Changing an antibody against a low-complexity Nostoc protein

The antibody covered a patch of helix and loop on a low-complexity protein from an unclassified Nostoc, where a small hydrophobic surface lay beside exposed backbone and charged side chains.

Target sequence: MEITTEQLLTKYVAGERNFAGIDLKRATDTAGIELLKGANLRGINLRGANLHSADLKGVDLSRAELTGANLCSADLRGANLSEAILVGANLRSASLGSANLTCACLESANLIPI

Starting heavy-chain and light-chain variable domains: VH: EVQLLESGGGLVQPGGSLRLSCAASGFTFSIAYMSWVRQAPGKGLEWVSAIDPSGSSTYYADSVKGRFTISRDNSKNTLYLQMNSLRAEDTAVYYCVKRDFEKEGGPRVLKESWGRGTTVTVSS VL: QSVLTQPPSVSEAPGQRVTIACSGSSSIIGGNDVSWYQQLPGKAPTLLIYYNDLRSSGVSDRFSGSKSGTSASLAISGLQSEDEADYYCAAFDDSIKLMVFGGGTKVTVL

Modelled complex:
Amino acid sequence: MEITTEQLLTKYVAGERNFAGIDLKRATDTAGIELLKGANLRGINLRGANLHSADLKGVDLSRAELTGANLCSADLRGANLSEAILVGANLRSASLGSANLTCACLESANLIPI
Amino acid sequence: EVQLLESGGGLVQPGGSLRLSCAASGFTFSIAYMSWVRQAPGKGLEWVSAIDPSGSSTYYADSVKGRFTISRDNSKNTLYLQMNSLRAEDTAVYYCVKRDFEKEGGPRVLKESWGRGTTVTVSS
Amino acid sequence: QSVLTQPPSVSEAPGQRVTIACSGSSSIIGGNDVSWYQQLPGKAPTLLIYYNDLRSSGVSDRFSGSKSGTSASLAISGLQSEDEADYYCAAFDDSIKLMVFGGGTKVTVL
Repeated sequence: MEITTEQLLTKYVAGERNFAGIDLKRATDTAGIELLKGANLRGINLRGANLHSADLKGVDLSRAELTGANLCSADLRGANLSEAILVGANLRSASLGSANLTCACLESANLIPI
Repeated sequence: EVQLLESGGGLVQPGGSLRLSCAASGFTFSIAYMSWVRQAPGKGLEWVSAIDPSGSSTYYADSVKGRFTISRDNSKNTLYLQMNSLRAEDTAVYYCVKRDFEKEGGPRVLKESWGRGTTVTVSS
Repeated sequence: QSVLTQPPSVSEAPGQRVTIACSGSSSIIGGNDVSWYQQLPGKAPTLLIYYNDLRSSGVSDRFSGSKSGTSASLAISGLQSEDEADYYCAAFDDSIKLMVFGGGTKVTVL
């Protein structure tokens, strides 16, 4: 299911946590990019989600379920990924500078190159 | 400071209608998820209705679906609840509730604020 | 007949610990995080706990939350007379796309 950044944030604020398999439209406007930067998405379920090239700078994804997620070319600089489950996630070419990966599970994740 | 001021409550006969308003200030209303929560006298809390920031998606508890309509006017920073076909069990204090992400120096955090409530009494 | 079940009341002496259970289905509690609200007599509710175990700003560390499976719990340690209130758990219900409350628990300080 394809959703916008604004739709994702609105549903999360409402209390929704299950976004498995979504296809996140890359934010193409400044408002969508600004809304996502630094957002608290703690515990979100993004299993198998397509987050290709997403701007996730400073986002709190702690305890997120990201098994099999496509994060290819995503910008995760300064993101909090502590305790996230990234089993089999595609992080090829992702930017992870200053990201917090404490206790993250990266089994079988694709990290080449980052 | 966040302010949520409900109005439009009152006494109404069964089958009647009321329109509640919630005047909002101190935050960016157009990006906030807004909802109505009610509490019948001596009873628990019930989440009645919610509306997304644009007004494009609305949600209702089964107890009010088809009778109540939530809406918002982002140009006036006002949330509404149109209540039709009122029943005695709709008697309650109705609270306006906002949720959004707000910056607190660092990363954004989830913020939730409640109004003081407005009382609706449905009595014959 | 709340989809979230709480005991209607609990009581304890000052200084003691009380625990309030909140149980629901795996589709409500198992998949979504639990929030806890305090409602002092005559007042609007206030958020105490969100994301299962995070305290809202200004909330005493005597309040703690936890979640395991389809059950969540609020604990109040060092019980004080000002803790007399109604306490509600809440979680998002995916079937109606709306938050739902538990039935509430009245805490009495003996």

At the start, heavy-chain residues gathered around the target's helical V13 and reached the loop around G38, while the light chain met the target's E16, R17, R42 and R63. Numbering runs sequentially along each chain rather than following an antibody scheme. All structures and binding effects described here were predicted by computation, and none was measured in a laboratory.

1. The first variant combined heavy-chain Y33R with light-chain D33E. The tyrosine had packed on the target's V13 and A14, and the aspartate had formed a salt bridge with its R17. The pair was predicted to fall far short of the running best, still the starting design. No reliable binding geometry emerged. A charge beside hydrophobic residues or a lengthened salt-bridge partner could each have been responsible.

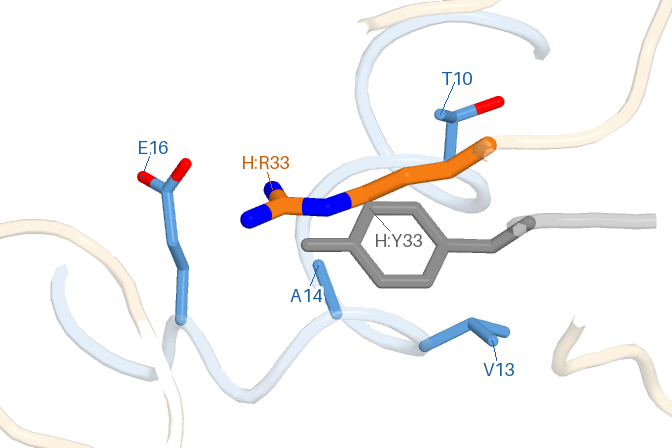
Heavy-chain Y33R near target T10, V13, A14 and E16, with the old side chain gray, the new one orange and target residues blue. The close-ups each come from a single predicted structure, whose polar contacts are dashed; the text follows the consensus of the predictions, so the two can differ.

2. Heavy-chain R99K replaced an arginine that packed on the target's V13 and hydrogen-bonded to its backbone. The change left predicted binding about as it was and was not kept. Lysine retained the packing without the hydrogen bond, suggesting that this bond contributed little.

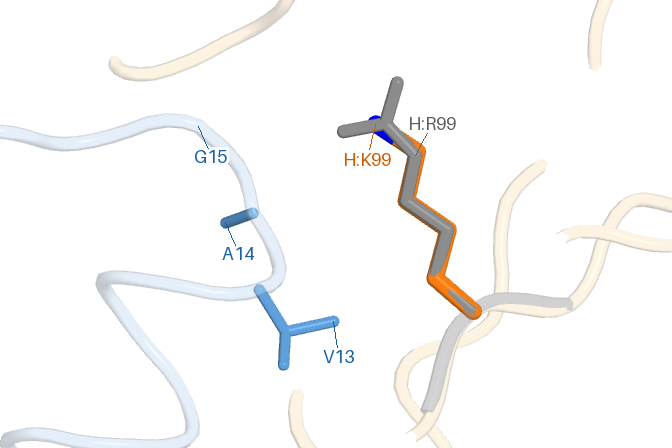
Heavy-chain R99K beside target V13, A14 and G15.

3. Heavy-chain P107R changed a proline in the third binding loop that only grazed the target's G38. With it in place, the running best was outperformed in the prediction, and the change was carried forward. Arginine merely brushed the target's G38 and G58, so direct contacts did not explain the gain. Greater loop freedom or attraction to the target's acidic D60 may have helped.

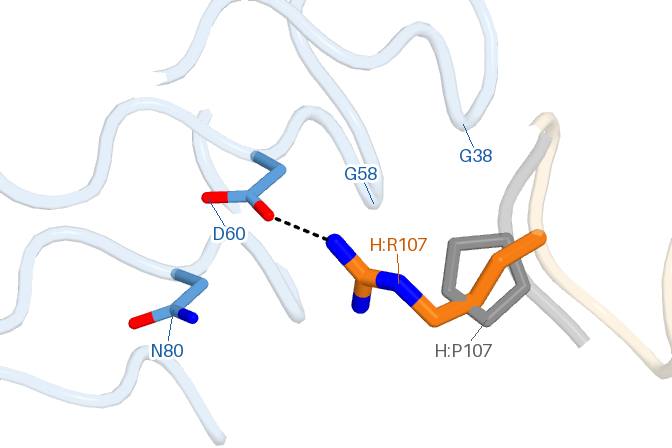
Heavy-chain P107R with target G38, G58, D60 and N80.

4. Heavy-chain Y33R was next tried alone, replacing the ring that lay against the target's V13 and A14. Under this change, predicted binding was far worse, and the model could not place the antibody confidently. Arginine was thus harmful by itself, probably because that nonpolar surface offered nothing to compensate its charge.

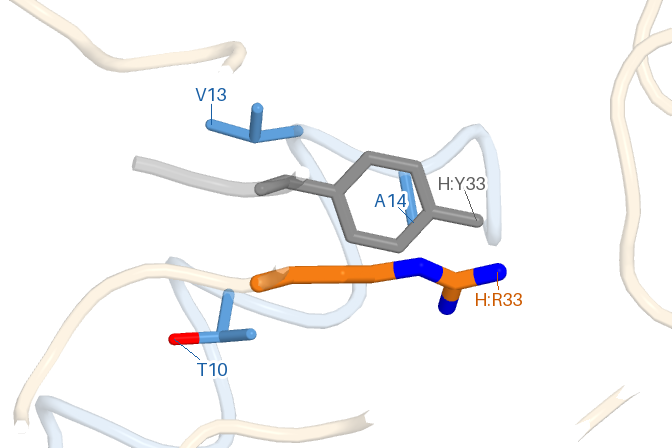
Heavy-chain Y33R facing target T10, V13 and A14.

5. Heavy-chain R107L and R108G were made together. R107 had lightly touched the target's G38 and G58, while R108 had packed on G38 and hydrogen-bonded to the backbone of E34 and G38. Against the target, this form was predicted to perform worse than the running best. Its position was uncertain, but losing R108's hold on the backbone was a plausible cause, as was removing two positive charges.

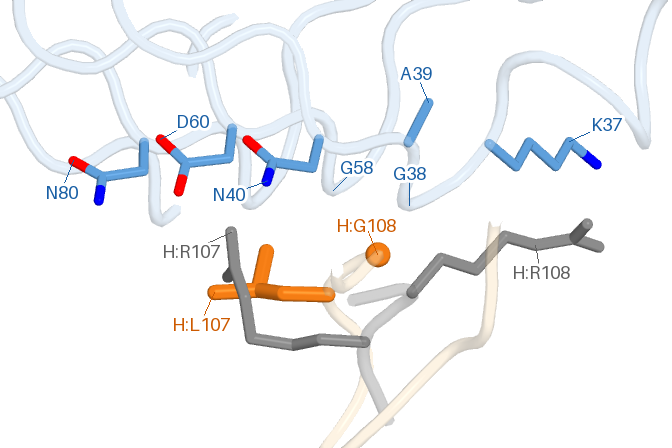
Heavy-chain R107L and R108G near target K37 to N40, G58, D60 and N80.

6. Heavy-chain D100A and F101Q replaced an aspartate that skimmed the target's V13 and a phenylalanine packed on its L9, V13 and N40. This set outperformed the running best in the model and took its place. A100 still scarcely touched V13. Q101 packed on V13 and N40 and added a hydrogen bond to the N40 backbone, while heavy-chain R108 gained one to the target's L35 backbone. An amide probably suited this border between nonpolar and polar surface, though removing the aspartate may also have mattered.

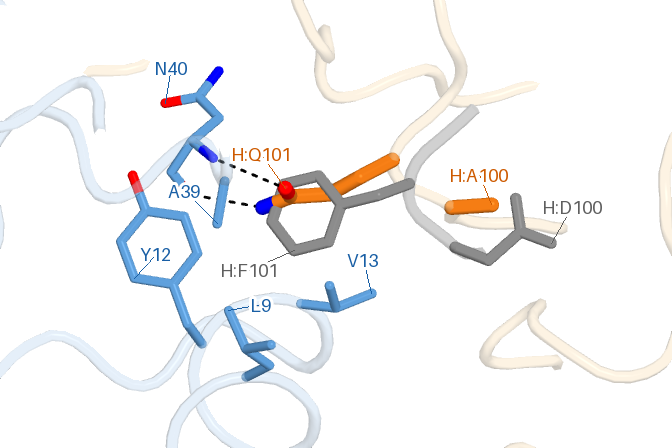
Heavy-chain D100A and F101Q with target L9, Y12, V13, A39 and N40.

7. Heavy-chain Y33Q was joined by light-chain Y51V and F92L. The three rings had rested, respectively, on the target's V13 and A14, its R42, and its A14 to E16 stretch. Together the changes greatly weakened predicted binding and left no dependable model of the complex. Shrinking three packing surfaces at once may have removed too much support, but no single change could be blamed.

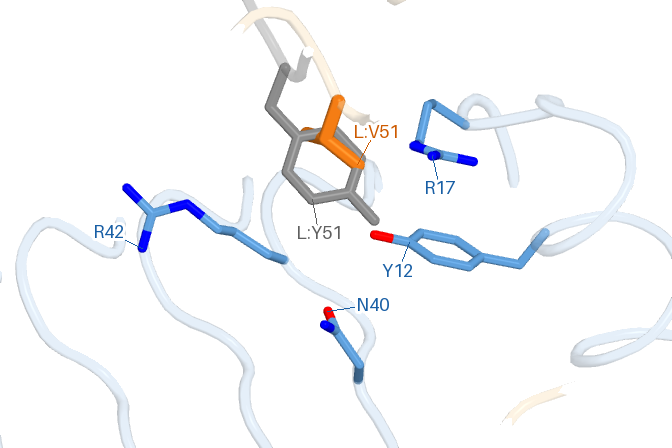
Light-chain Y51V among target Y12, R17, N40 and R42.

8. Heavy-chain R99Y and R108S altered two arginines. R99 had packed on the target's V13 and bonded to the A14 backbone, while R108 had lain over G38 and A39 and bonded to the backbone of L35 and K37. The running best was expected to remain by far the better binder. The variant had no convincing placement. Serine was probably too short to replace R108's bonds, and tyrosine may have fitted poorly at 99.

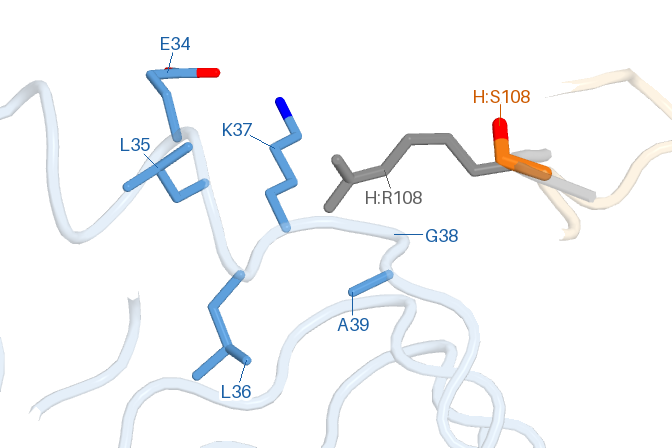
Heavy-chain R108S, laid onto the earlier design's pose, beside target E34 to A39.

9. This variant combined heavy-chain Y33L and R99K with light-chain Y51H. Y33 had packed on the target's V13 and A14, R99 had touched V13 and bonded to the A14 backbone, and Y51 had packed on R42. Predicted binding was better, and all three changes were kept. L33 retained A14 and K99 retained V13, while H51 packed on the target's Y12 and R42 and hydrogen-bonded to Y12. Since R99K alone had been neutral earlier, the histidine's bond or the leucine's compact fit seemed likelier explanations.

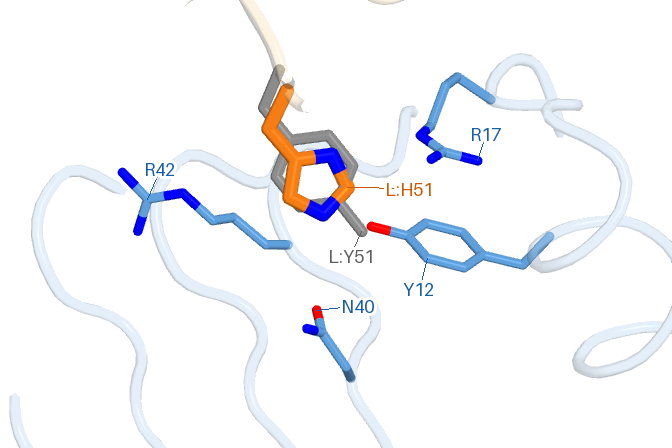
Light-chain Y51H with target Y12, R17, N40 and R42.

10. Heavy-chain L110R accompanied light-chain N32Q and D53R. L110 had packed on the target's V13, N32 had hydrogen-bonded to the R17 backbone, and D53 had formed a salt bridge with R63. This form performed far worse than the running best in the prediction, with no trustworthy arrangement of the complex. Likely liabilities included a positive charge facing R63, another beside hydrophobic V13, and an overlong amide at 32.

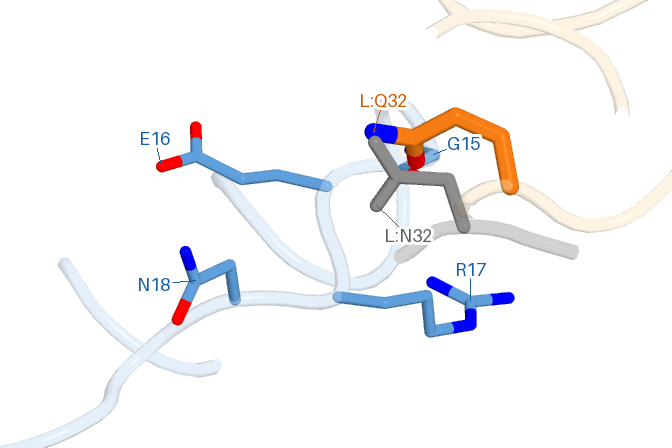
Light-chain N32Q beside target G15, E16, R17 and N18.

11. Heavy-chain L33F and light-chain N32R replaced the leucine on the target's A14 and the asparagine bonded to its R17 backbone. The pair underperformed the running best in the model. F33 still packed only on A14, and R32 made no lasting contact. The lost hydrogen bond, perhaps with repulsion from R17, offered an explanation, although the phenylalanine's effect was not isolated.

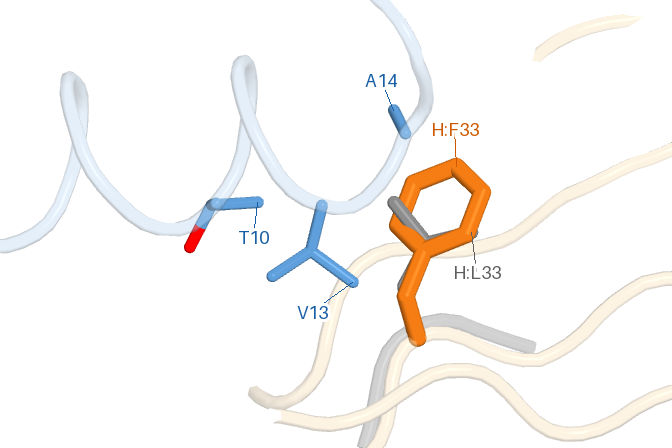
Heavy-chain L33F facing target T10, V13 and A14.

12. Heavy-chain Q101M was paired with light-chain H51Y. Q101 had packed on the target's V13 and N40 and bonded to the N40 backbone, while H51 had bonded to Y12 and packed on Y12 and R42. These changes left predicted binding roughly unchanged and were not adopted. M101 added packing on Y12 and A39, and Y51 kept histidine's contacts while also packing on and bonding to N40. However, the backbone bonds from position 101 to N40 and from heavy-chain R108 to L35 disappeared, so gains and losses may have cancelled.

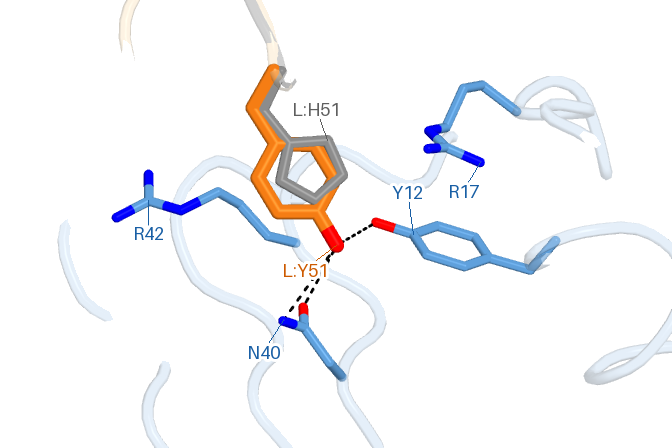
Light-chain H51Y among target Y12, R17, N40 and R42.

13. Heavy-chain Q101H and light-chain F92R replaced the glutamine contacting the target's V13 and N40 and the ring covering its A14, G15 and E16. The running best was predicted to stay far ahead, and the variant's placement was unresolved. Even with acidic E16 close by, arginine may have been a poor substitute for flat packing. Histidine may also have missed glutamine's backbone bond.

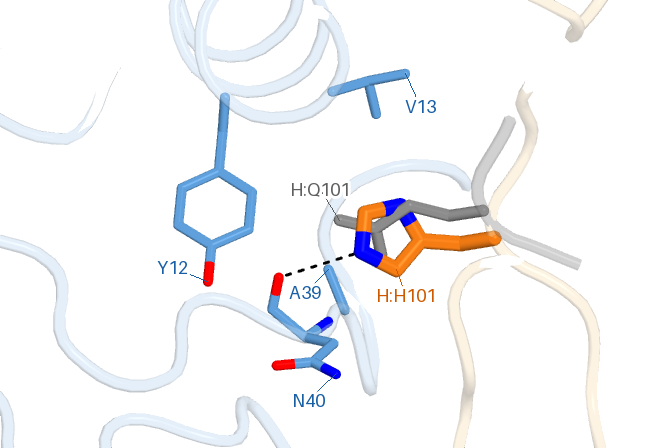
Heavy-chain Q101H with target Y12, V13, A39 and N40.

14. Heavy-chain V109L came with light-chain L54E. V109 had made no persistent target contact, and L54 had packed on the target's R42. Under these changes, predicted binding was better, and both were carried forward. E54 formed a salt bridge with R42, while L109 just brushed N40. Heavy-chain R107 gained a salt bridge with the target's D60 and R108 a backbone hydrogen bond to N40, though light-chain H51 stopped packing on Y12. Charge pairing probably helped, possibly along with a shift in the heavy-chain loop.

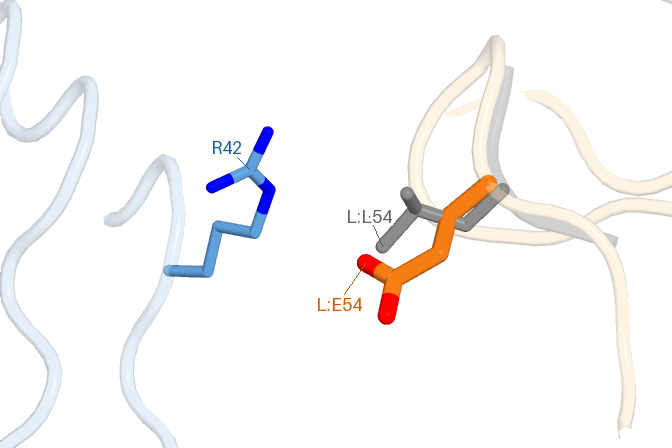
Light-chain L54E beside target R42.

15. Heavy-chain L110W enlarged a leucine that now packed on the target's Y12. The tryptophan form was predicted to bind less well than the running best. It touched both Y12 and V13, but heavy-chain R107 lost its D60 salt bridge and R108 its bond to N40. The extra bulk apparently displaced the loop, costing more than the added packing returned.

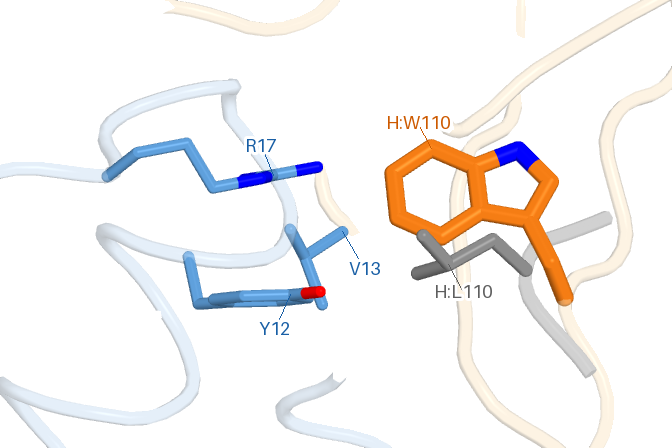
Heavy-chain L110W near target Y12, V13 and R17.

16. Heavy-chain A100S and L110A changed the alanine grazing the target's V13 and the leucine lying on its Y12. This set underperformed the running best in the prediction. S100 remained at the fringe of V13, while A110 had no stable contact. Alanine was probably too short to reach Y12, although the serine could have contributed.

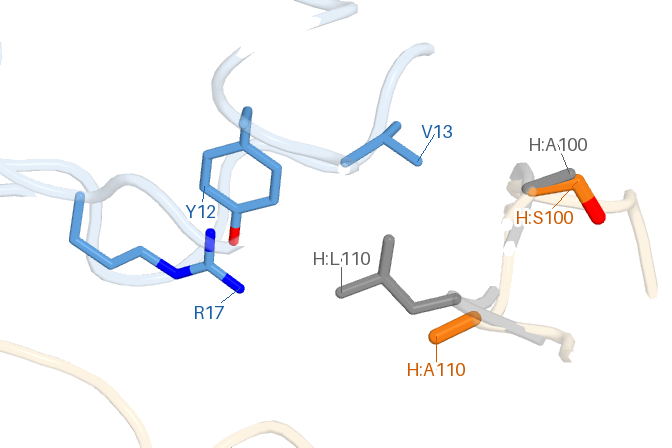
Heavy-chain A100S and L110A with target Y12, V13 and R17.

The best design overall was variant 14, carrying heavy-chain Y33L, R99K, D100A, F101Q, P107R and V109L with light-chain Y51H and L54E. It was predicted to bind far better than the start, with moderate confidence in the modelled interface.

Final sequences: VH: EVQLLESGGGLVQPGGSLRLSCAASGFTFSIALMSWVRQAPGKGLEWVSAIDPSGSSTYYADSVKGRFTISRDNSKNTLYLQMNSLRAEDTAVYYCVKKAQEKEGGRRLLKESWGRGTTVTVSS VL: QSVLTQPPSVSEAPGQRVTIACSGSSSIIGGNDVSWYQQLPGKAPTLLIYHNDERSSGVSDRFSGSKSGTSASLAISGLQSEDEADYYCAAFDDSIKLMVFGGGTKVTVL

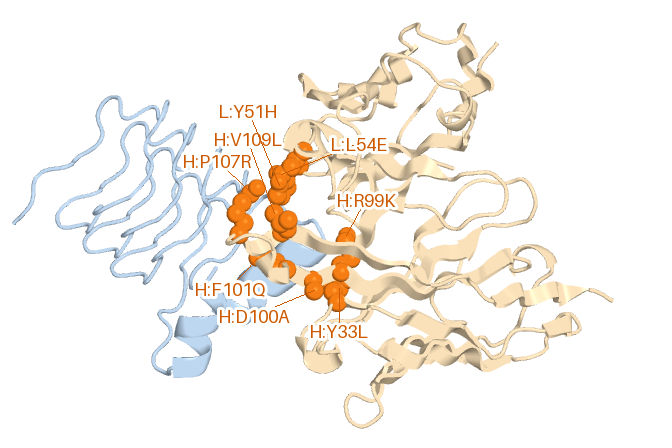
The whole final complex, with the target pale blue, the binder pale orange and side chains that differ from the start as orange spheres.

Around the target's Y12 to G15, the predictions favored well-sized nonpolar side chains: leucine at heavy-chain 33 and 110, and phenylalanine at light-chain 92. Along the target's L35 to N40, they favored backbone hydrogen bonds from heavy-chain R108 and Q101, although methionine at 101 did about as well when paired with light-chain Y51. Light-chain 51 suited a ring able to hydrogen-bond to the target's Y12, and light-chain 32 a short amide reaching the R17 backbone.

The favored design also answered charge with opposite charge. Light-chain D33, E54 and D53 met the target's R17, R42 and R63, respectively, while light-chain K97 met E16 and heavy-chain R107 met D60. The clearest things to avoid were arginine at heavy-chain 33 and tryptophan at heavy-chain 110. Less certainly, because they came with other changes, the predictions disfavored shortening heavy-chain R108 or L110, replacing light-chain F92, and placing positive charges opposite the target's arginines.